The target is a Crinkler effector protein N-terminal domain-containing protein from the fungus Rhizophagus irregularis, possibly represented here by a single domain. The site considered comprised short stretches of strand, their neighboring loops and a helix near the C-terminus.

Target sequence: MVSINCLCLGKTSFDDTFVVNIANDSDICGSLININNLRISDLKFLIWNKKKATLGINDSDIMDLWKVNIACNDENKLKHVTTEDDIKKELGGKKLVPILLVKKLFLEQSLVDENIHIIFLEPNWNDDSSVYELVELI

Starting minibinder, 93 residues: SAEEELVSYFKKNGIKSEKTLNFGKSFLKKHGPYYANRLKLLLRMARILVEKGIAAEEVFDIVVEFLEKKGVIVPREDFLKMFELLSEDLKNQ

Predicted structure:
């Protein structure tokens, strides 16, 4: 079992973190998936499932996950992080591709138990692509 | 904070009414910071609709269906009110 500490982009306090516990076998949409085969797309589902009432989304695949390693004494940096570019530049974050194995990122590497390990967000809906798509529908 | 960033984005994009800015902050406080980008989209759509002379309520269902098809849950009552406030502010510029 591994515990992954998560924070939603835009939150600025360790008080807003939550833990996702990954068992040896996880139920992903009715399928039992062993932790050694668990991918980032499955981790999105586990994060979403824990917080779906507060996230306002019904599809975990729209989430983006960023691997970070934020200690409590770096909490002040969170106040300056509101975009994906901020995650990369301010926190040294790395965006996680959905097909990557969780074990390679979180089991085979040492985690600091009390640090934030993931920041997650939804796509930027105010980009030009989304606007143009909507204009064509009108 | 997500609320402060949203207010900055609204002001940069022509929203000056305190009523509208405060409603946006309250929206994020009630529904969560994930809605910030959804509200920014509403602002951009409101500007286009004002330029075309189209009322927000005429296209609201289209915008909601676009977001729901993408997997977003939309609190329709507050979302419509936000959309209407943005549209009214932009009309009065």
């Amino acid at each position: 079992m591994v515990s992954i500490n998560c924070l939603c982009l835009g939150k600025t306090s360790f008080d807003d973190t939550f833990v996702v516990n990954i068992a040896n076998d996880s139920d992903i949409c009715g399928s039992l998936i062993n932790i050694n085969n668990l991918r980032i797309s499955d981790l999105k589902f586990l994060i979403w499932n824990k917080k779906k009432a507060t996230l306002g989304i019904n599809d975990s695949d729209i989430m983006d996950l960023w691997k970070v390693n934020i200690a409590c004494n770096d909490e002040n940096k969170l106040k300056h992080v509101t975009t994906e570019d901020d995650i990369k530049k301010e926190l040294g974050g790395k965006k996680l591709v959905p097909i990557l194995l969780v074990k390679k990122l979180f089991l085979e590497q040492s985690l600091v138990d009390e640090n934030i390990h993931i920041i997650f967000l939804e796509p930027n809906w105010n980009d030009d692509s989304s606007v143009y798509e909507l204009v064509e529908l009108i | 904070s997500a609320e402060e960033e949203l207010v900055s984005y609204f002001k940069k994009n022509g929203i000056k009414s305190e009523k509208t800015l405060n409603f946006g902050k309250s929206f994020l406080k009630k529904h969560g910071p994930y809605y910030a980008n959804r509200l920014k989209l509403l602002l951009r759509m409101a500007r286009i609709l004002v330029e075309k002379g189209i009322a927000a309520e005429e296209v609201f269902d289209i915008v909601v269906e676009f977001l729901e098809k993408k997997g977003v849950i939309v609190p329709r009552e507050d979302f419509l009110k936000m959309f209407e406030l943005l549209s009214e502010d932009l009309k009065n510029q």

All structures and binding outcomes described here were computed predictions, not measurements. Each candidate was made from, and compared with, the best design so far, called the template. The first template was the starting minibinder, which could not be placed reliably on the target.

The first candidate, with serine in place of Tyr9 and valine in place of Gly71, was inferior by the score. It removed an aromatic ring from the binder's first helix and a flexible glycine from a loop, but neither design had a dependable pose from which to explain the result.

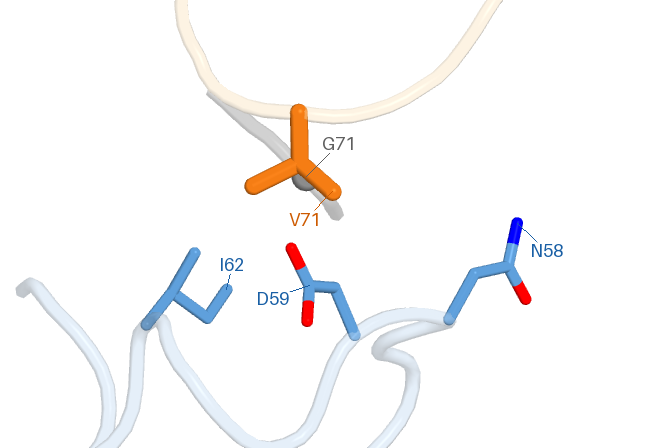
Valine in place of Gly71 near target Asn58, Asp59 and Ile62, with the old residue gray, the new orange and the target blue. Here and below, any dashes link polar atoms that lie close in one sampled model; the discussion ignores those that don't recur across predictions.

Isoleucine in place of Met45, with tyrosine in place of Lys70, was predicted to be deleterious. The binder's third helix gained a β-branched residue and its fourth lost a positive charge. Its placement remained uncertain, leaving no contacts to interpret.

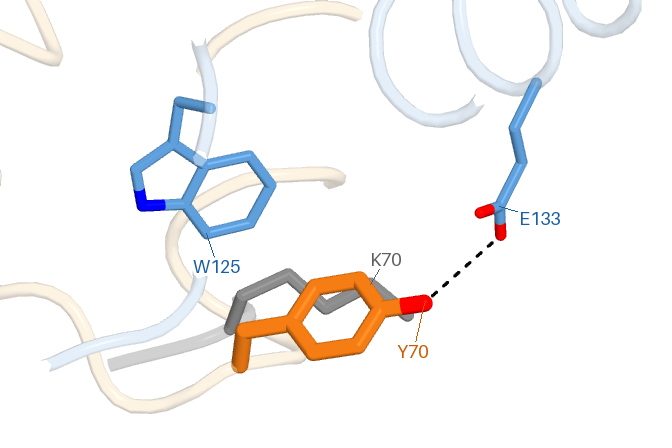
Tyrosine in place of Lys70, beside target Trp125 and Glu133.

Next came phenylalanine in place of Asn37 and histidine in place of Met45, a candidate inferior by the score. Both mutations put rings on the third helix, again without a reliable pose, and the starting design remained the template.

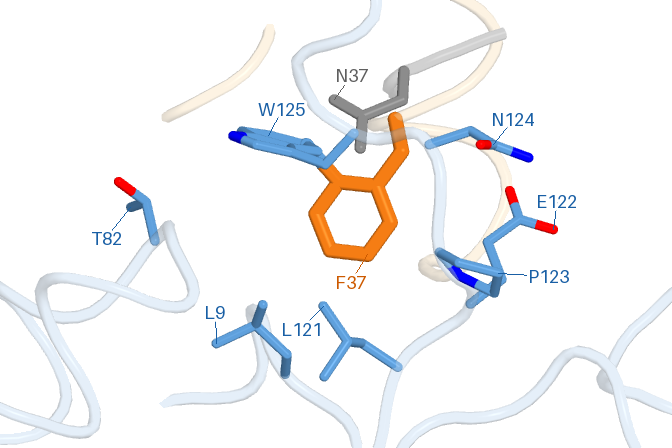
Phenylalanine in place of Asn37, near target Leu9, Thr82 and Leu121 through Trp125.

Phenylalanine in place of Tyr34, together with arginine in place of Lys70, was predicted to stabilize the complex. A defined pose emerged. On the third helix, Phe34 nestled among target Cys8, Leu55, Ile57, Phe120, Leu121 and Glu122, a largely hydrophobic patch that plausibly suited a ring without a hydroxyl. On the fourth, Arg70 lay against target Trp125 and formed a salt bridge with target Glu133, roles that fit its flat, charged tip. Neither mutation was tested alone, and both entered the template.

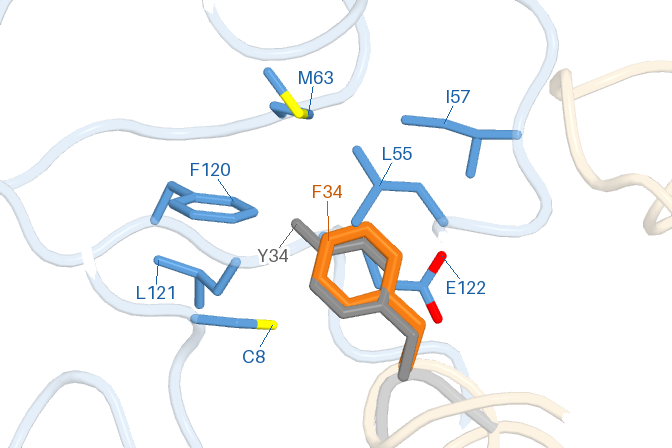
Phenylalanine in place of Tyr34, among target Cys8, Leu55, Ile57 and Phe120.

With tyrosine in place of Ser1 and isoleucine in place of Leu67, the next candidate was far inferior by the score. The terminal Ser1 had only grazed target Gly10, Thr12, Lys79 and Thr82, while Leu67, in the fourth helix, had rested on target Trp125. The pose became unreliable, so crowding at the terminus and a poorer fit against the tryptophan were only possible explanations.

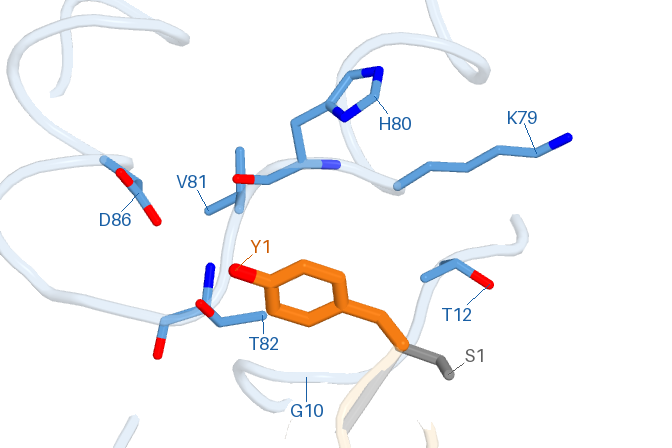
Tyrosine in place of Ser1, overlaid on the template's pose near target Gly10, Thr12, Lys79 and Thr82.

Lysine in place of Ile62 and leucine in place of Met82 were together predicted to destabilize the complex. In the fourth helix, position 62 exchanged packing against target Leu137 for a hydrogen bond to its backbone, perhaps a poor trade beside a hydrophobic side chain. Position 82, in the fifth helix, made no lasting contact in either form. Binder Leu41 gained contact with target Val131, but the template stood.

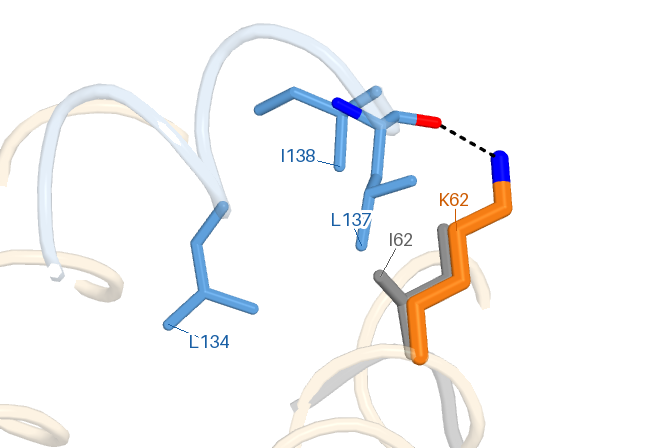
Lysine in place of Ile62, beside target Leu134, Leu137 and Ile138.

Lysine in place of Glu57, paired with alanine in place of Val72, was predicted to be strongly beneficial, and both were carried forward. Position 57, in the fourth helix, had no consistent target contact before or after. The loop residue Val72 had leaned on target Trp125, whereas alanine just brushed target Gly56 and Asn58. Elsewhere, binder Tyr35 reached target Gly56, binder Arg44 gained a hydrogen bond to target Asn126, and binder Leu41 left the tryptophan. A smaller loop residue may have let the interface resettle, and added positive charge may have suited this acidic target, but the contacts did not clearly explain so large a gain.

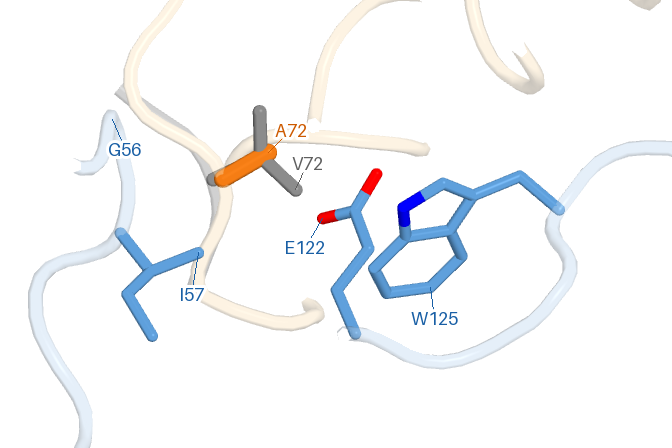
Alanine in place of Val72, near target Gly56, Ile57, Glu122 and Trp125.

Glutamine in place of Arg44 and arginine in place of Gly71 were predicted to destabilize the complex greatly. From the third helix, Arg44 had hydrogen-bonded to target Asn126, paired with target Asp128 and lain against target Val131. The shorter, neutral glutamine kept only a glancing contact with the valine. Arg71 retained the loop's backbone hydrogen bond to target Asn58 and added packing and a salt bridge to target Asp59. The losses at position 44 may have outweighed these gains, or the loop may have needed glycine's flexibility.

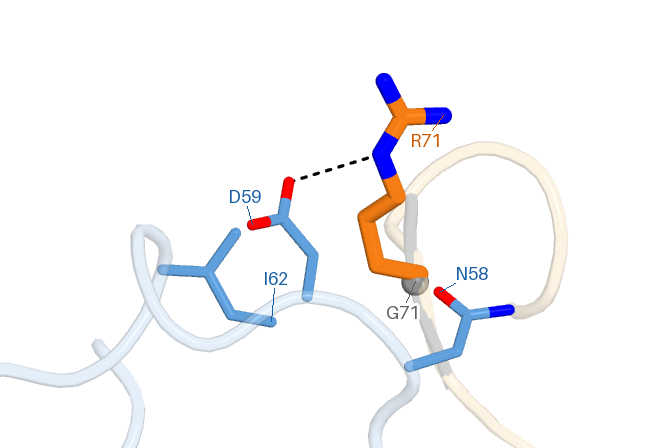
Arginine in place of Gly71, beside target Asn58, Asp59 and Ile62.

The candidate with histidine in place of Phe66 and asparagine in place of Ile73 was inferior by the score. In the fourth helix, His66 still met target Ser130, Glu133 and Leu134, though with a more polar ring. In the loop, Asn73 kept the backbone bond to target Gly56 but lost packing against target Ile57 and Asn58. Hydrogen bonds to target Asn124 and Asn126 also disappeared, while binder Asn37 found new partners. Reduced hydrophobic contact was a plausible cause.

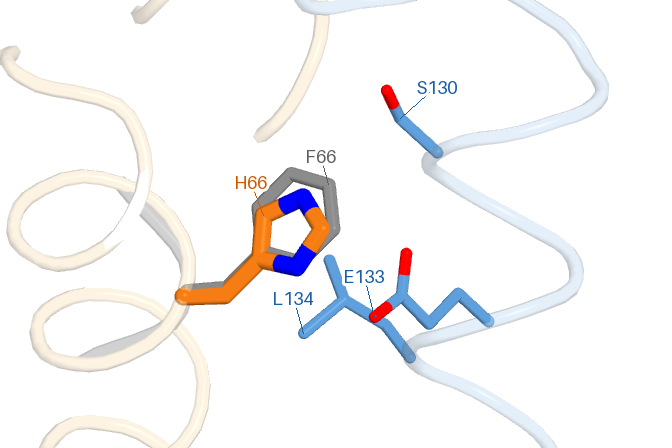
Histidine in place of Phe66, beside target Ser130, Glu133 and Leu134.

For glutamate in place of Lys40 and valine in place of Leu41, both in the third helix, the predicted effect was strongly deleterious. Glu40 hydrogen-bonded to target Asn126, where lysine had simply packed. Val41 touched target Trp125 and Asn126 instead of target Leu134. The shorter side chain may have left that leucine less covered, and an extra carboxylate may have been unwelcome near the target's acidic loop.

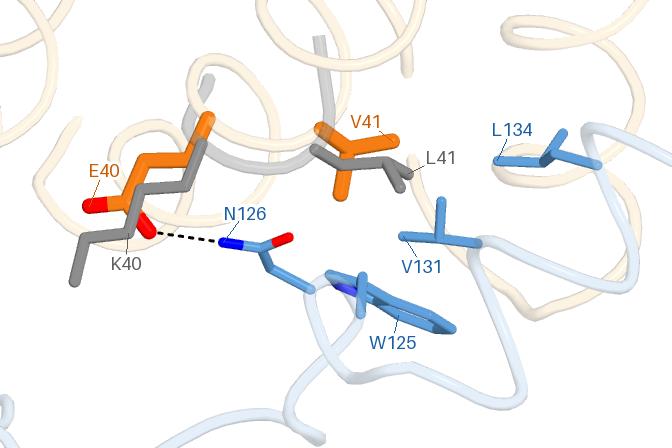
Valine in place of Leu41 and glutamate in place of Lys40, near target Trp125, Asn126, Val131 and Leu134.

Asparagine in place of Phe34, with leucine in place of Val59, gave a candidate far inferior by the score. Asn34 hydrogen-bonded to the backbone of target Leu55 and touched target Glu122, but gave up the ring's other packing. Position 59, in the fourth helix, met target Ile138 either way, so vacating the hydrophobic patch seemed the likelier cause.

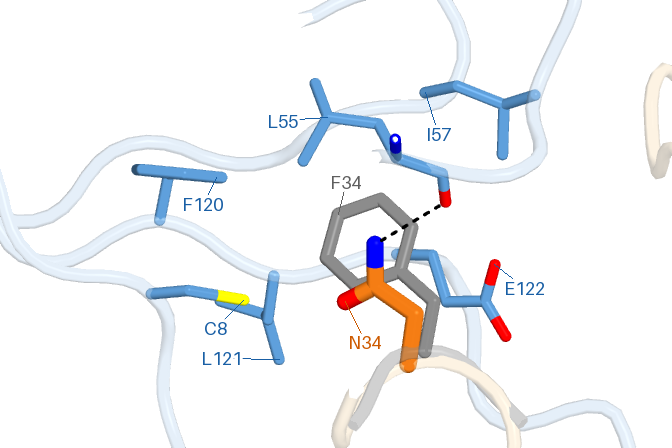
Asparagine in place of Phe34, among target Cys8, Leu55, Ile57 and Glu122.

Phenylalanine in place of Arg38 and arginine in place of Ile62 were predicted to be highly deleterious, and no reliable pose remained. From the third helix, Arg38 had linked two target loops through a hydrogen bond to the Gly56 backbone, a salt bridge with Glu122 and packing against Trp125. Phenylalanine could supply neither polar interaction. Arg62 also introduced a charge where isoleucine had met target Leu137.

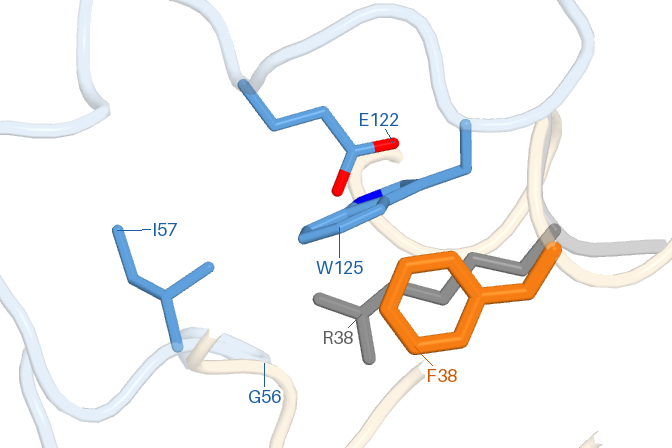
Phenylalanine in place of Arg38, near target Gly56, Glu122 and Trp125.

Phenylalanine in place of Arg38 returned alongside asparagine in place of Leu67, and the candidate was far inferior by the score. Both original residues had lain against target Trp125, and the binder's placement again became uncertain. The repetition pointed toward the loss of Arg38, although its partner mutation altered an interface residue each time.

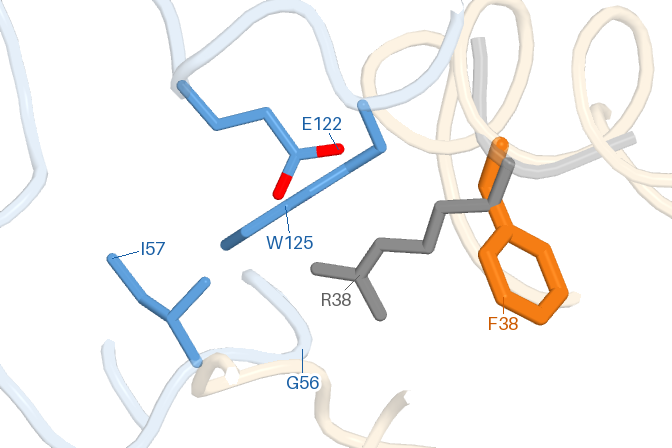
Phenylalanine in place of Arg38, overlaid on the template's pose near target Gly56, Glu122 and Trp125.

Isoleucine in place of Phe34 and leucine in place of Asn37 were predicted to destabilize the complex. Ile34 stayed in the hydrophobic patch but no longer reached target Phe120 or Leu121. Leu37 touched target Asn124 without asparagine's hydrogen bond, and binder Arg44 lost a bond to target Asn126. This suggested that hydrophobicity could not substitute for reach or polar pairing.

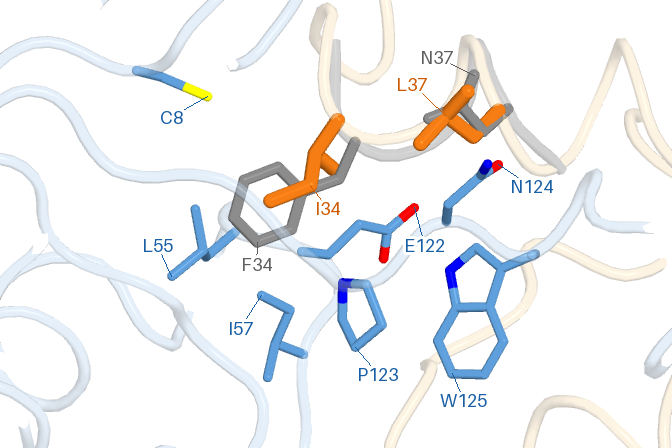
Isoleucine in place of Phe34 and leucine in place of Asn37, near target Cys8, Leu55, Ile57 and Asn124.

With leucine in place of Tyr35 and tyrosine in place of Leu67, the complex was predicted to be markedly destabilized. In the third helix, position 35 traded packing against target Gly56 for faint contacts with target Leu55 and Glu122. Tyr67 still met target Trp125, which gained binder Phe66 and Ala72 as neighbors but lost binder Arg38. The bulkier ring may have disturbed the fit around the tryptophan.

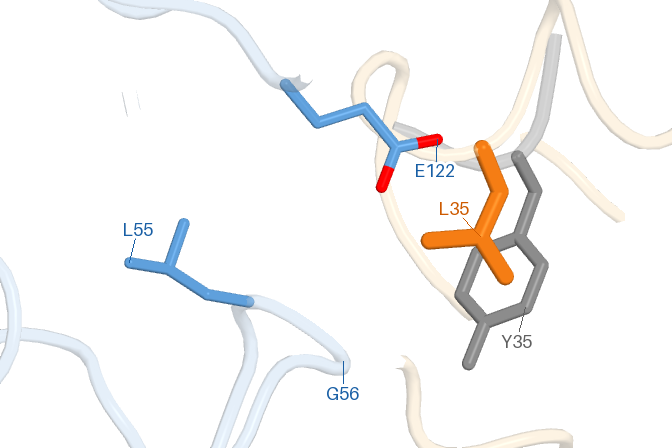
Leucine in place of Tyr35, near target Leu55, Gly56 and Glu122.

Valine in place of Ala2 and glutamate in place of Arg70 made a candidate far inferior by the score. In the first helix, Val2 touched target Gly10 but lost the backbone hydrogen bond to it. Glu70 stayed against target Trp125 but lost the salt bridge to target Glu133, which it probably repelled. Binder Asn37 also lost its bond to target Asn124.

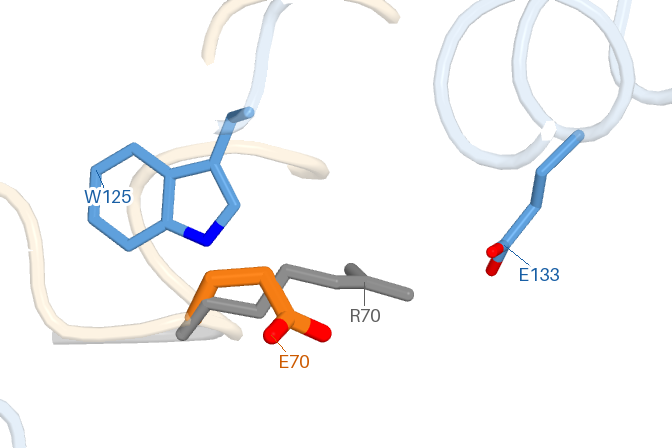
Glutamate in place of Arg70, beside target Trp125 and Glu133.

Asparagine in place of Glu5 and threonine in place of Ile62 were predicted to be beneficial, and this candidate became the template. Asn5, in the first helix, kept the contact with target Thr82 while shedding a negative charge. Thr62 touched target Ile138 as well as Leu137. Binder Leu41, Ile54 and Val63 gained contacts with target Asn126, Ile138 and Leu134, respectively, while binder Val59 lost target Ile138. The smaller threonine may have let the helices settle closer, though its contribution was not isolated.

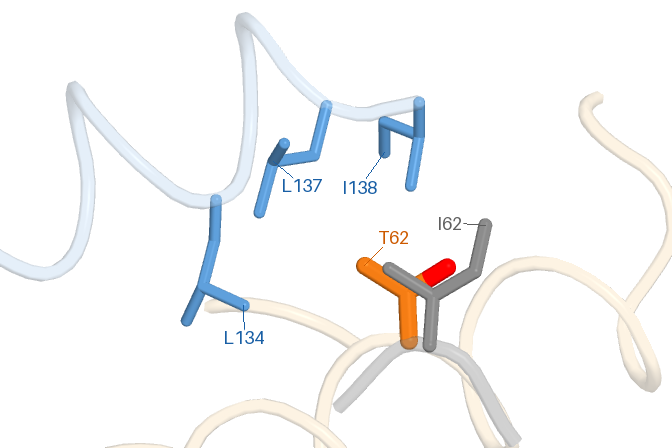
Threonine in place of Ile62, beside target Leu134, Leu137 and Ile138.

Lysine in place of Arg76 and aspartate in place of Glu77 were predicted to be about neutral and were not kept. Both fifth-helix mutations preserved charge, and neither position had a persistent target contact before or after.

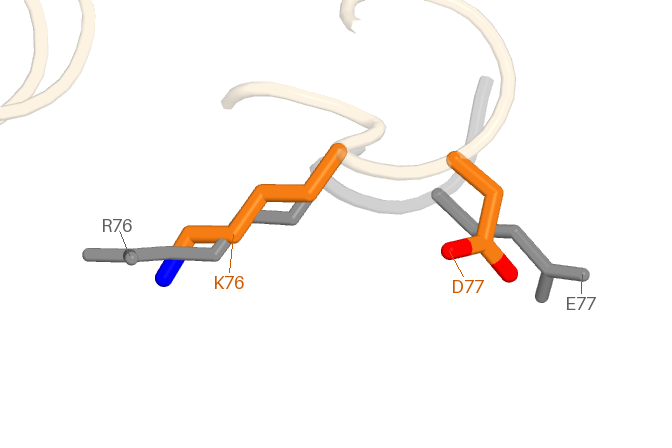
Lysine in place of Arg76 and aspartate in place of Glu77, with no target residue near enough to draw.

The best design was therefore the last template, far superior by the score to the start and with a confidently predicted interface. Its new residues were Asn5, Phe34, Lys57, Thr62, Arg70 and Ala72.

Final sequence: SAEENLVSYFKKNGIKSEKTLNFGKSFLKKHGPFYANRLKLLLRMARILVEKGIAAKEVFDTVVEFLEKRGAIVPREDFLKMFELLSEDLKNQ

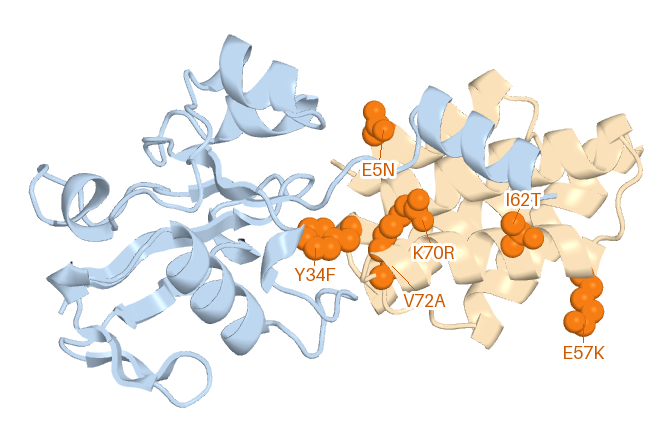
The whole final complex, with the target pale blue, the binder pale orange and the mutated side chains as orange spheres.

The predictions favored an interface carried by the binder's third and fourth helices, although paired mutations left each position's role an inference. They favored phenylalanine at 34 for the hydrophobic patch, a hydrogen-bonding asparagine at 37, and arginines at 38, 44 and 70 facing target Glu122, Asp128 and Glu133. Binder Leu41, Phe66 and Leu67 supplied hydrophobic cover around target Trp125 and Leu134. Small residues were preferred at 62 and 72, with Gly71 and Ile73 pairing the binder's loop with the target's backbone. The predictions disfavored candidates that removed those arginines, made position 34 smaller or more polar, put polar residues into the hydrophobic cover, placed long charged side chains at 62, or introduced acids at 40 or 70.